A glutamine near the end of a helix, just ahead of a short proline-bearing loop, marks the middle of the site considered here. It belongs to a NIPSNAP protein from Alphaproteobacteria, and the binder is a nanobody of 126 residues. All structures and outcomes are computed, so each change in binding is a prediction and never a measurement.

Target sequence: MSGYVYLAHLSIPRDMEDAFNALYDSGYVPNLLQVPGVRACRRFKLEWSDSEMPEYLAFYEVDSPDVPKSAAWKEASVRCGWAEKIRPHLTTRRHGLFRELSQAESEAASAIPPGT

Starting nanobody: QVQLVESGGGLVQAGGSLRLSCAVSGRLSSGYSDGWFRQAPGKEREFVATIMTGDGSTLYADSVKGRFTISRDTAKNMVFLQMNSLKIEDTALYYCAVKQWYRLRGTGSWLAIDYWGQGTQVTVSS

Modelled complex:
């Protein structure tokens, strides 16, 4: 398995939460799952934090760091009307691409064989 | 479960045309997209085109836009790639692919699975 995740941390006013979650699940995520290199998406709501943290997390398992920057991603992301219906109401939007720490980094320290 | 068989590859002169076919069986009735990928010698497999379930909207790699057309015959479970204005750099092993996704019950999680054919060779000569 490739070891990249793309994260979206989002906050939205309470009176928009139902619309936000409905469009996310019915349109935004299904559209992005069609993009080459997207393998999974998981969405979470904050249970607790010790500091300010956006209430909603989505993370996508992707095959490379270029997947969220691809033309395919951009085209898929606009099909459900997210930019018009939801994005103007978001109060926090934070995105990041993370690489799973690799077996090679572990192998520099005399490593155990890689996972999948 | 999902099975994919490509055909229609061959040798063609630059500027020529070729049509690839893929027979698809075993995919779910919804939550899938069909596509084409290619792999040139010594290179990574790259995306070429996809056609989505539902409205049949299409997506193309920039390198093939305007030259290639993906289509589907739903009644025959066939997926096609019409390749026009072929270039030497289009030489590759072409794979039919199905991406199938579903939501895990009772969660906010989705999983996508890719299925691949064996590939059909396209060789473009000058």
């Amino acid at each position: 398995m490739s070891g990249y995740v793309y994260l979206a941390h989002l906050s939205i006013p309470r009176d928009m939460e139902d619309a936000f979650n409905a469009l996310y699940d019915s349109g935004y995520v299904p559209n992005l799952l069609q993009v080459p290199g997207v393998r999974a998406c998981r969405r979470f709501k904050l249970e607790w934090s010790d500091s300010e943290m956006p209430e909603y997390l989505a993370f996508y398992e992707v095959d490379s760091p270029d997947v969220p920057k691809s033309a395919a991603w951009k085209e898929a992301s606009v099909r459900c009307g997210w930019a018009e219906k939801i994005r103007p109401h978001l109060t926090t939007r934070r995105h990041g691409l993370f690489r799973e720490l690799s077996q090679a980094e572990s192998e520099a320290a005399s490593a155990i064989p890689p996972g999948t | 479960q999902v099975q994919l068989v490509e055909s229609g590859g061959g040798l063609v002169q630059a500027g020529g045309s070729l049509r690839l076919s893929c027979a698809v069986s075993g995919r779910l009735s919804s939550g899938y997209s069909d596509g084409w990928f290619r792999q040139a010698p010594g290179k990574e497999r790259e995306f070429v085109a996809t056609i989505m379930t539902g409205d049949g909207s299409t997506l193309y790699a920039d390198s093939v836009k305007g030259r290639f057309t993906i289509s589907r015959d739903t009644a025959k479970n066939m997926v096609f790639l019409q390749m026009n204005s072929l270039k030497i750099e289009d030489t590759a092993l072409y794979y039919c692919a199905v991406k199938q996704w579903y939501r895990l019950r009772g969660t906010g999680s989705w999983l996508a699975i890719d299925y691949w054919g064996q590939g059909t060779q396209v060789t473009v000569s000058s």

Numbering runs sequentially along each chain, with no antibody scheme. At the start, the binder's CDR3 pairs backbone to backbone with the target strand running from R39 to R43, and also reaches the helix carrying D25, L33 and Q34. CDR2 meets the target's Q34, A72 and R79, while framework residues F37 and F47 rest on its P36. Every substitution is made in the binder, and every mutant is built from and compared with the best design so far, the incumbent.

Q: What does K99→F/L111→K, both in CDR3, do to the starting design?

A: Computed binding goes down, and the starting design stays. K99 lay against the target's Q34 and hydrogen-bonded to the backbone of its V38, while L111 only grazed the target's R39 and A40. The mutant cannot be placed reliably, so its contacts are unknown. Phenylalanine cannot donate that hydrogen bond, a plausible cost, but either substitution could be responsible.

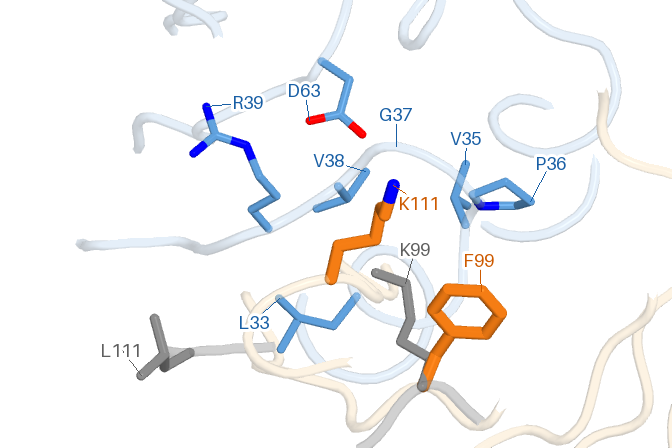
K99→F/L111→K laid onto the earlier pose near target V38 and R39, with old side chains gray, new ones orange and target residues blue. Each close-up shows one of several predicted models, with close polar atoms joined by dashes; the text counts only contacts that most of the models share.

Q: How does L111→A fare by itself?

A: It is predicted to impair binding severely and is dropped. The leucine's light touch on the target's R39 and A40 does not explain why the mutant has no dependable pose. A longer side chain here may help hold CDR3 in shape.

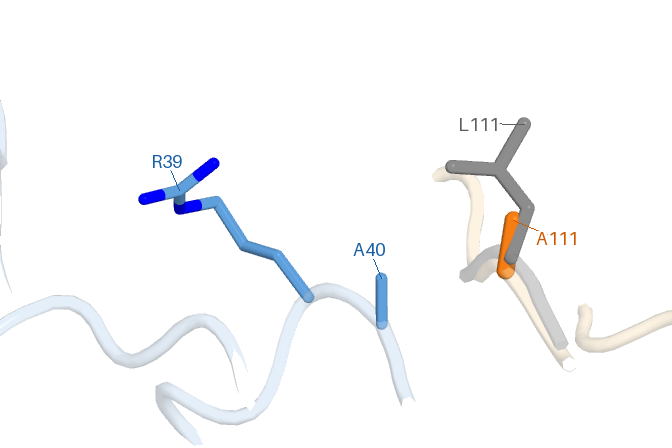
L111→A beside target R39 and A40.

Q: What about L111→R/I113→K, two positive charges in CDR3?

A: The pair is computed to be favorable, and this mutant becomes the incumbent. R111 skims the target's R39 and A40 as leucine did, and position 113 makes no consistent contact before or after. The contacts leave the gain unexplained, and neither substitution can be credited alone.

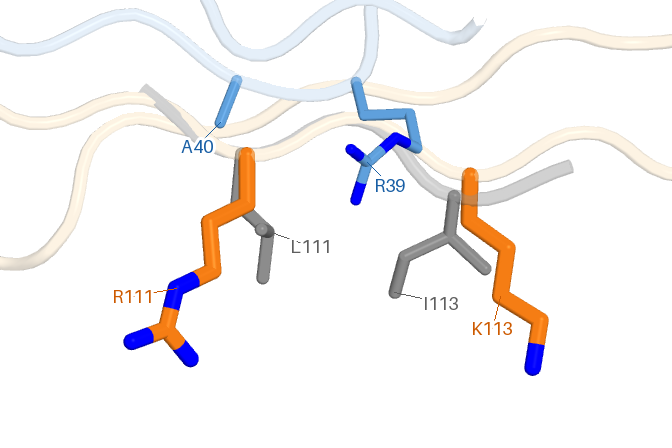
L111→R/I113→K with target R39 and A40.

Q: What follows from S109→G in CDR3?

A: Computed binding hardly moves, so the incumbent stays. Serine hydrogen-bonded to the target's R42, whereas glycine just brushes C41 and R42. The binder also loses the salt bridge from R103 to target D25 and the backbone bond from G108 to target R43. These losses do not account for the level outcome, which suggests the bonds are individually dispensable.

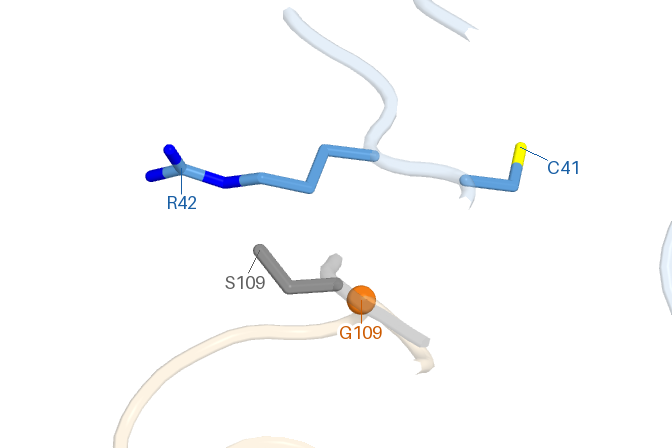
S109→G next to target C41 and R42.

Q: How does T50→S/L59→W in CDR2 compare?

A: It is expected to hurt and is not kept. T50 had no stable contact, and serine only grazes the target's P36. L59 lightly touched the target's A72 and E75; tryptophan presses on both and on P36, while the binder's K99 loses its packing against target L33. The large ring may shift the binder unhelpfully, though its effect cannot be separated from the serine's.

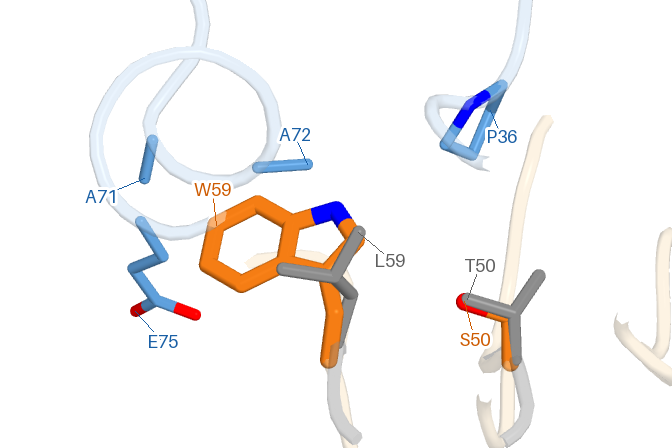
T50→S/L59→W near target P36, A72 and E75, with the old binder laid onto the new pose.

Q: What is the effect of R103→G in CDR3?

A: Computed binding goes down sharply, and the incumbent stands. Arginine lay against the target's D25 and formed a salt bridge with it; with glycine, no trustworthy pose emerges. Since S109→G lost that bridge at no apparent cost, the damage probably also involves lost packing or a floppier loop.

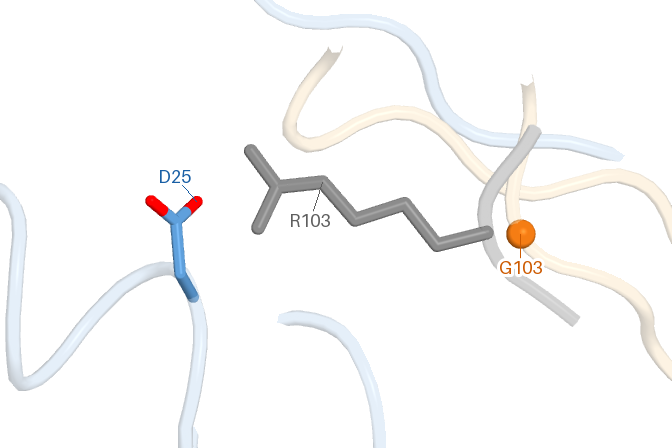
R103→G opposite target D25.

Q: What does S109→T do?

A: It is predicted to improve binding and is carried forward. Threonine keeps the hydrogen bond that serine made to the target's R42 and also packs against that residue. Glycine was tolerated here, so the gain more likely comes from the added methyl group, or from the preference of a branched side chain for strand geometry, than from the hydroxyl.

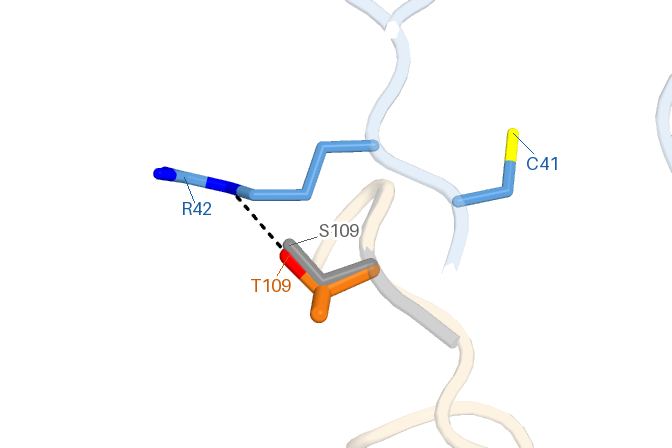
S109→T beside target C41 and R42.

Q: How does L59→P in CDR2 turn out?

A: The substitution is computed to be unfavorable and is discarded. Leucine rested on the target's A72, while proline scarcely reaches E75. Elsewhere, binder T53 gains a backbone hydrogen bond to target Q34 and binder D55 a salt bridge with target R79, but binder D114 comes close to the like-charged target D63. That repulsion, the lost packing and proline's restricted backbone may together outweigh the new bonds.

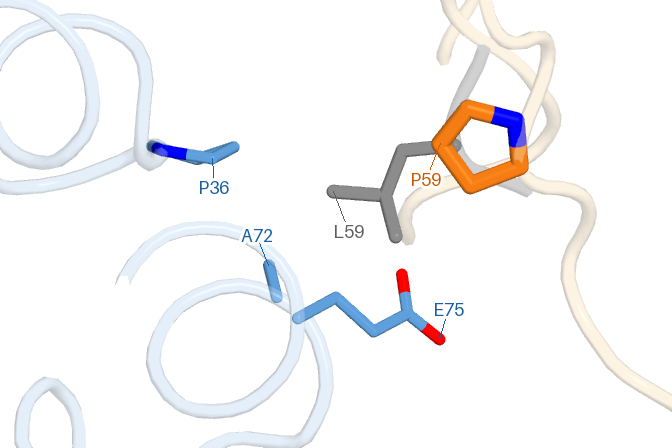
L59→P with target P36, A72 and E75.

Q: What happens with S57→E/K99→F, in CDR2 and CDR3?

A: Computed binding goes down steeply, and neither is kept. S57 hydrogen-bonded to the target's R79, and K99 lay against its L33 and Q34 while bonding to the V38 backbone. Glutamate might seem a good partner for R79, but the mutant has no reliable pose in which to check. Both mutants containing F99 fare poorly, which casts suspicion on losing the lysine without isolating it.

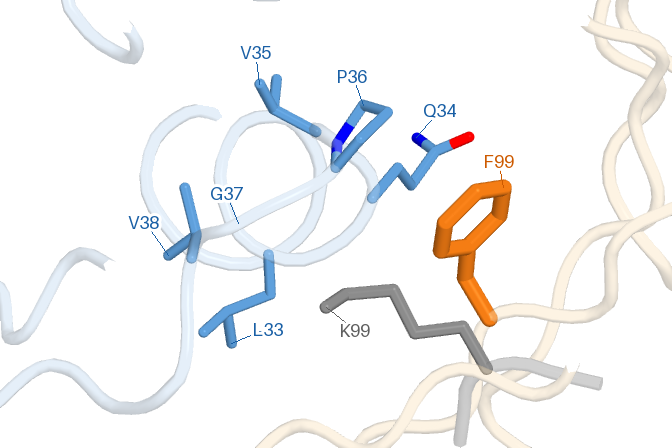
K99→F against the target stretch from L33 to V38.

Q: What comes of two aromatic residues in CDR2, S57→Y/L59→F?

A: Predicted binding is essentially unchanged, and the incumbent remains. Tyrosine trades serine's hydrogen bond to target R79 for one to E75, and leans on R79. Phenylalanine extends leucine's contact with target A72 to A71 and E75, and binder D55 gains a salt bridge with R79. This helix appears to accommodate rings, but the extra contacts bring no net benefit.

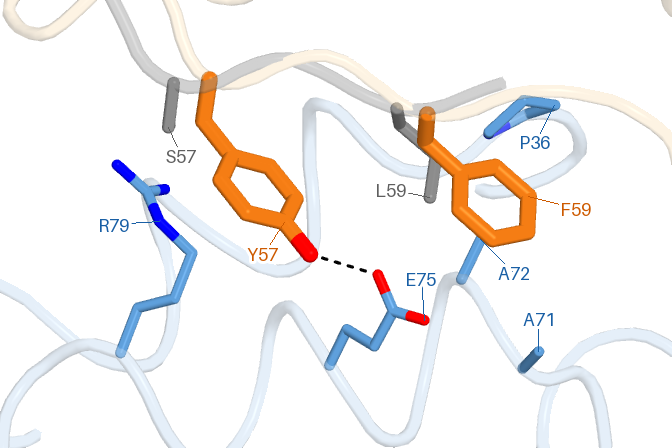
S57→Y/L59→F along target A71, A72, E75 and R79.

Q: How does L59→I/W110→T, spanning CDR2 and CDR3, perform?

A: It is expected to hurt badly and is set aside. L59 sat on the target's A72. W110 lay among the target's D25, V29, L33, C41 and R43, with a backbone bond to C41. The mutant's placement is uncertain. Threonine is far too small to fill the space between helix and strand, making it the likelier cause, although isoleucine may contribute.

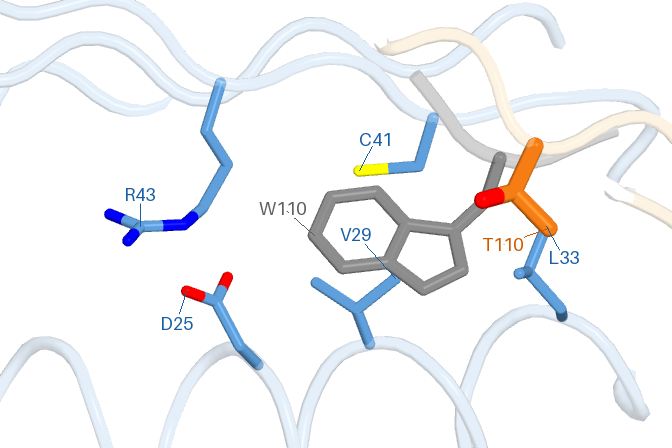
W110→T amid target D25, V29, L33, C41 and R43.

Q: What does M52→K in CDR2 change?

A: Computed binding goes up by a large margin, and this mutant is the new incumbent. Lysine packs against the target's Q34 just as methionine did, so the difference lies around it. The binder's T50 and L59 now also meet Q34, and S57 gains a backbone hydrogen bond to it, while K99 gives up its packing there. A long side chain with a water-friendly tip may let CDR2 settle more closely around the glutamine.

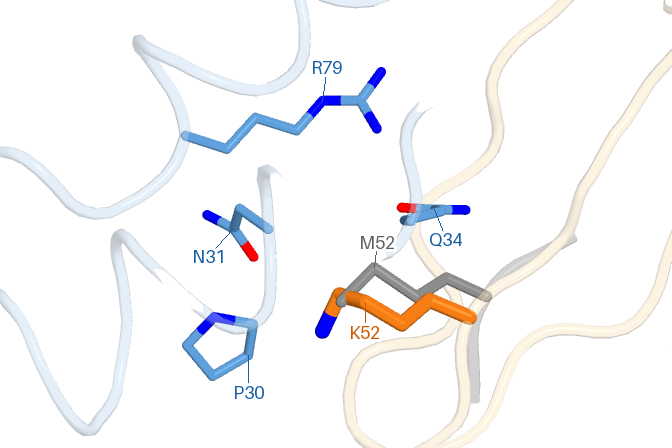
M52→K near target P30, N31, Q34 and R79.

Q: What is the result of L59→N?

A: It is predicted to impair binding greatly, so leucine stays. In the incumbent, L59 nestles among the target's Q34, V35, A72, E75 and A76, whereas the mutant yields no credible pose. Asparagine is similar in size but polar, and probably suits the valine and alanines of this patch poorly.

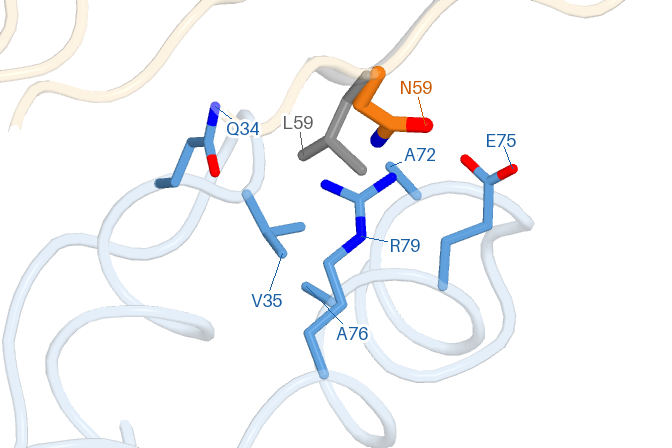
L59→N laid onto the earlier pose, among target Q34, V35, A72, E75 and A76.

Q: How does S33→R in the binder's CDR1 fare?

A: The change is computed to be strongly unfavorable and is rejected. Serine made only glancing contact with the target's Q34, and the arginine mutant cannot be positioned with confidence. A long, charged side chain may crowd the residues gathered around Q34, or be repelled by the binder's K52 and the target's R79.

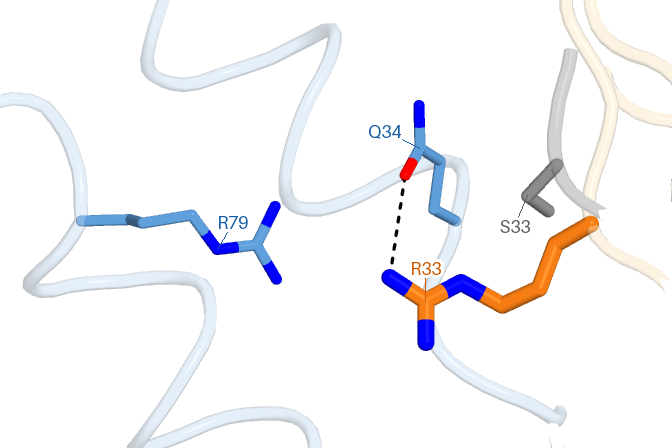
S33→R with target Q34 and R79.

Q: What about W101→M in CDR3?

A: Computed binding goes down a long way, leaving the incumbent in place. Tryptophan covered the target's P30, L33 and Q34; with methionine the pose is unresolved. Both are hydrophobic, so this helix face seems to need a broad, rigid ring that a flexible chain cannot replace.

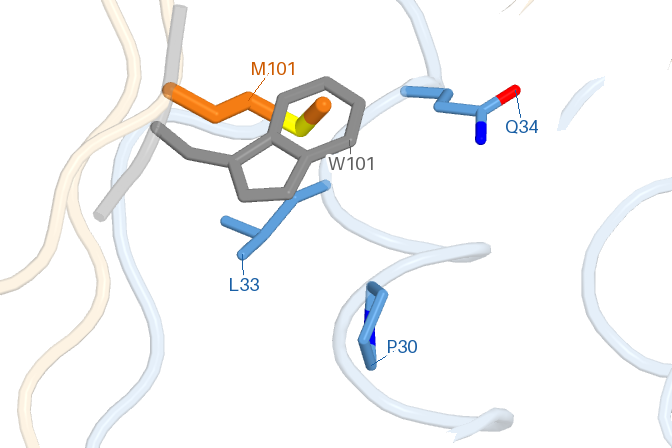
W101→M over target P30, L33 and Q34.

Q: What does T50→Y/R103→H do across CDR2 and CDR3?

A: The pair is expected to hurt considerably and is not adopted. T50 sat against the target's Q34, and R103 formed the salt bridge with its D25. No convincing pose is found for the mutant. Tyrosine may be too bulky beside Q34, and histidine is shorter than arginine and mostly uncharged. The second idea agrees with R103→G, but the blame cannot be divided.

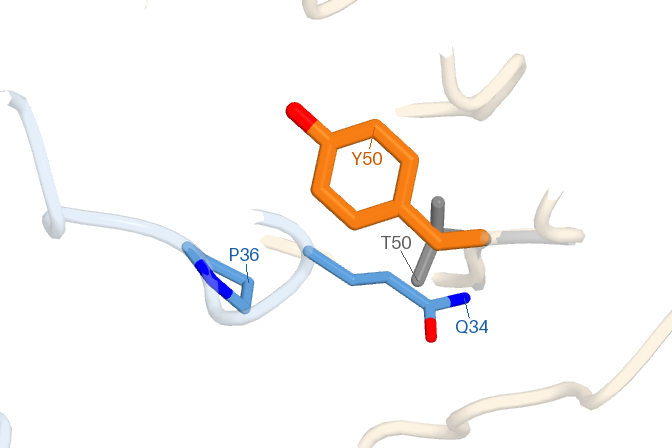
T50→Y laid onto the earlier pose, beside target Q34 and P36.

Q: How does L59→E compare with the incumbent?

A: It is predicted to impair binding heavily and is discarded. Leucine's contacts with the target's Q34, V35, A72, E75 and A76 give way to an uncertain pose. Glutamate would bring a negative charge into a largely nonpolar patch next to E75. As with asparagine, a polar group seems ill suited here.

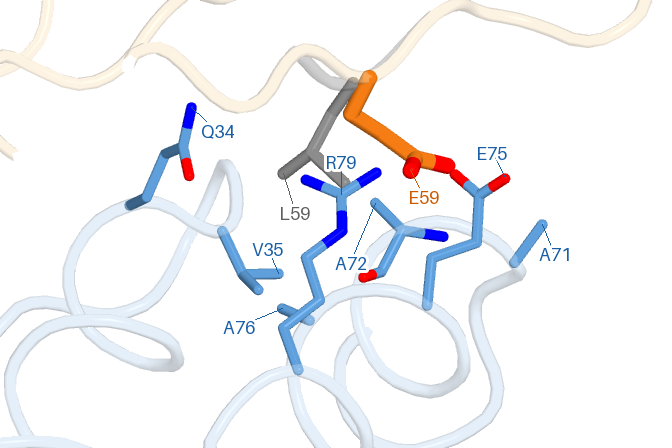
L59→E laid onto the earlier pose, near target Q34, V35, A72, E75 and R79.

The best design overall carries M52→K/S109→T/L111→R/I113→K. Its predicted binding is far better than that of the starting nanobody, and its interface is modelled with confidence.

Final nanobody: QVQLVESGGGLVQAGGSLRLSCAVSGRLSSGYSDGWFRQAPGKEREFVATIKTGDGSTLYADSVKGRFTISRDTAKNMVFLQMNSLKIEDTALYYCAVKQWYRLRGTGTWRAKDYWGQGTQVTVSS

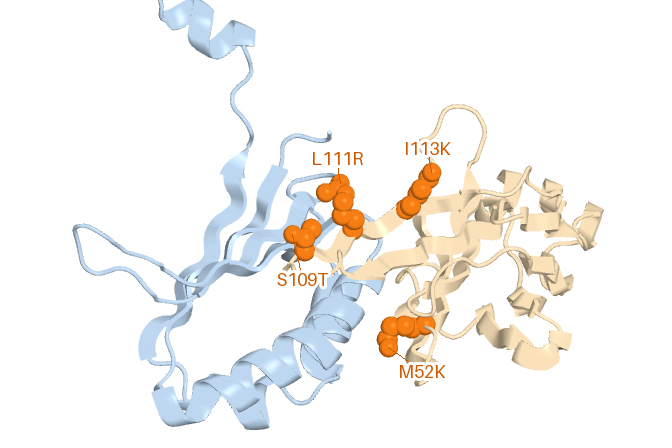
The final complex, with the target pale blue, the binder pale orange and the side chains that differ from the start as orange spheres.

The predictions favor a binder that surrounds the target's Q34 and pairs with its strand. Around Q34, they favor lysine at binder position 52, leucine at 59 and tryptophan at 101, with the small S33 and T50 left alone. The binder's K99 hydrogen-bonds to the backbone of target L33, V35 and V38, and its F37 and F47 cover target P36.

Along the strand, the binder's G108, W110 and A112 supply the backbone bonds. The modelled interface is best served there by threonine at 109 against target R42, a large ring at 110 between helix and strand, and a long side chain at 111, where arginine now forms a salt bridge with target E61. That arginine was favored only together with K113. The binder's R103 and K65 meet the target's other acidic residues, D25 and E75.

The predictions argue against polar residues or proline at 59, arginine at 33, methionine at 101, glycine at 103 and alanine at 111. Replacing K99 or W110, or enlarging T50, also looks risky, though the evidence comes only from paired substitutions. Larger rings in CDR2 add contacts without improving computed binding.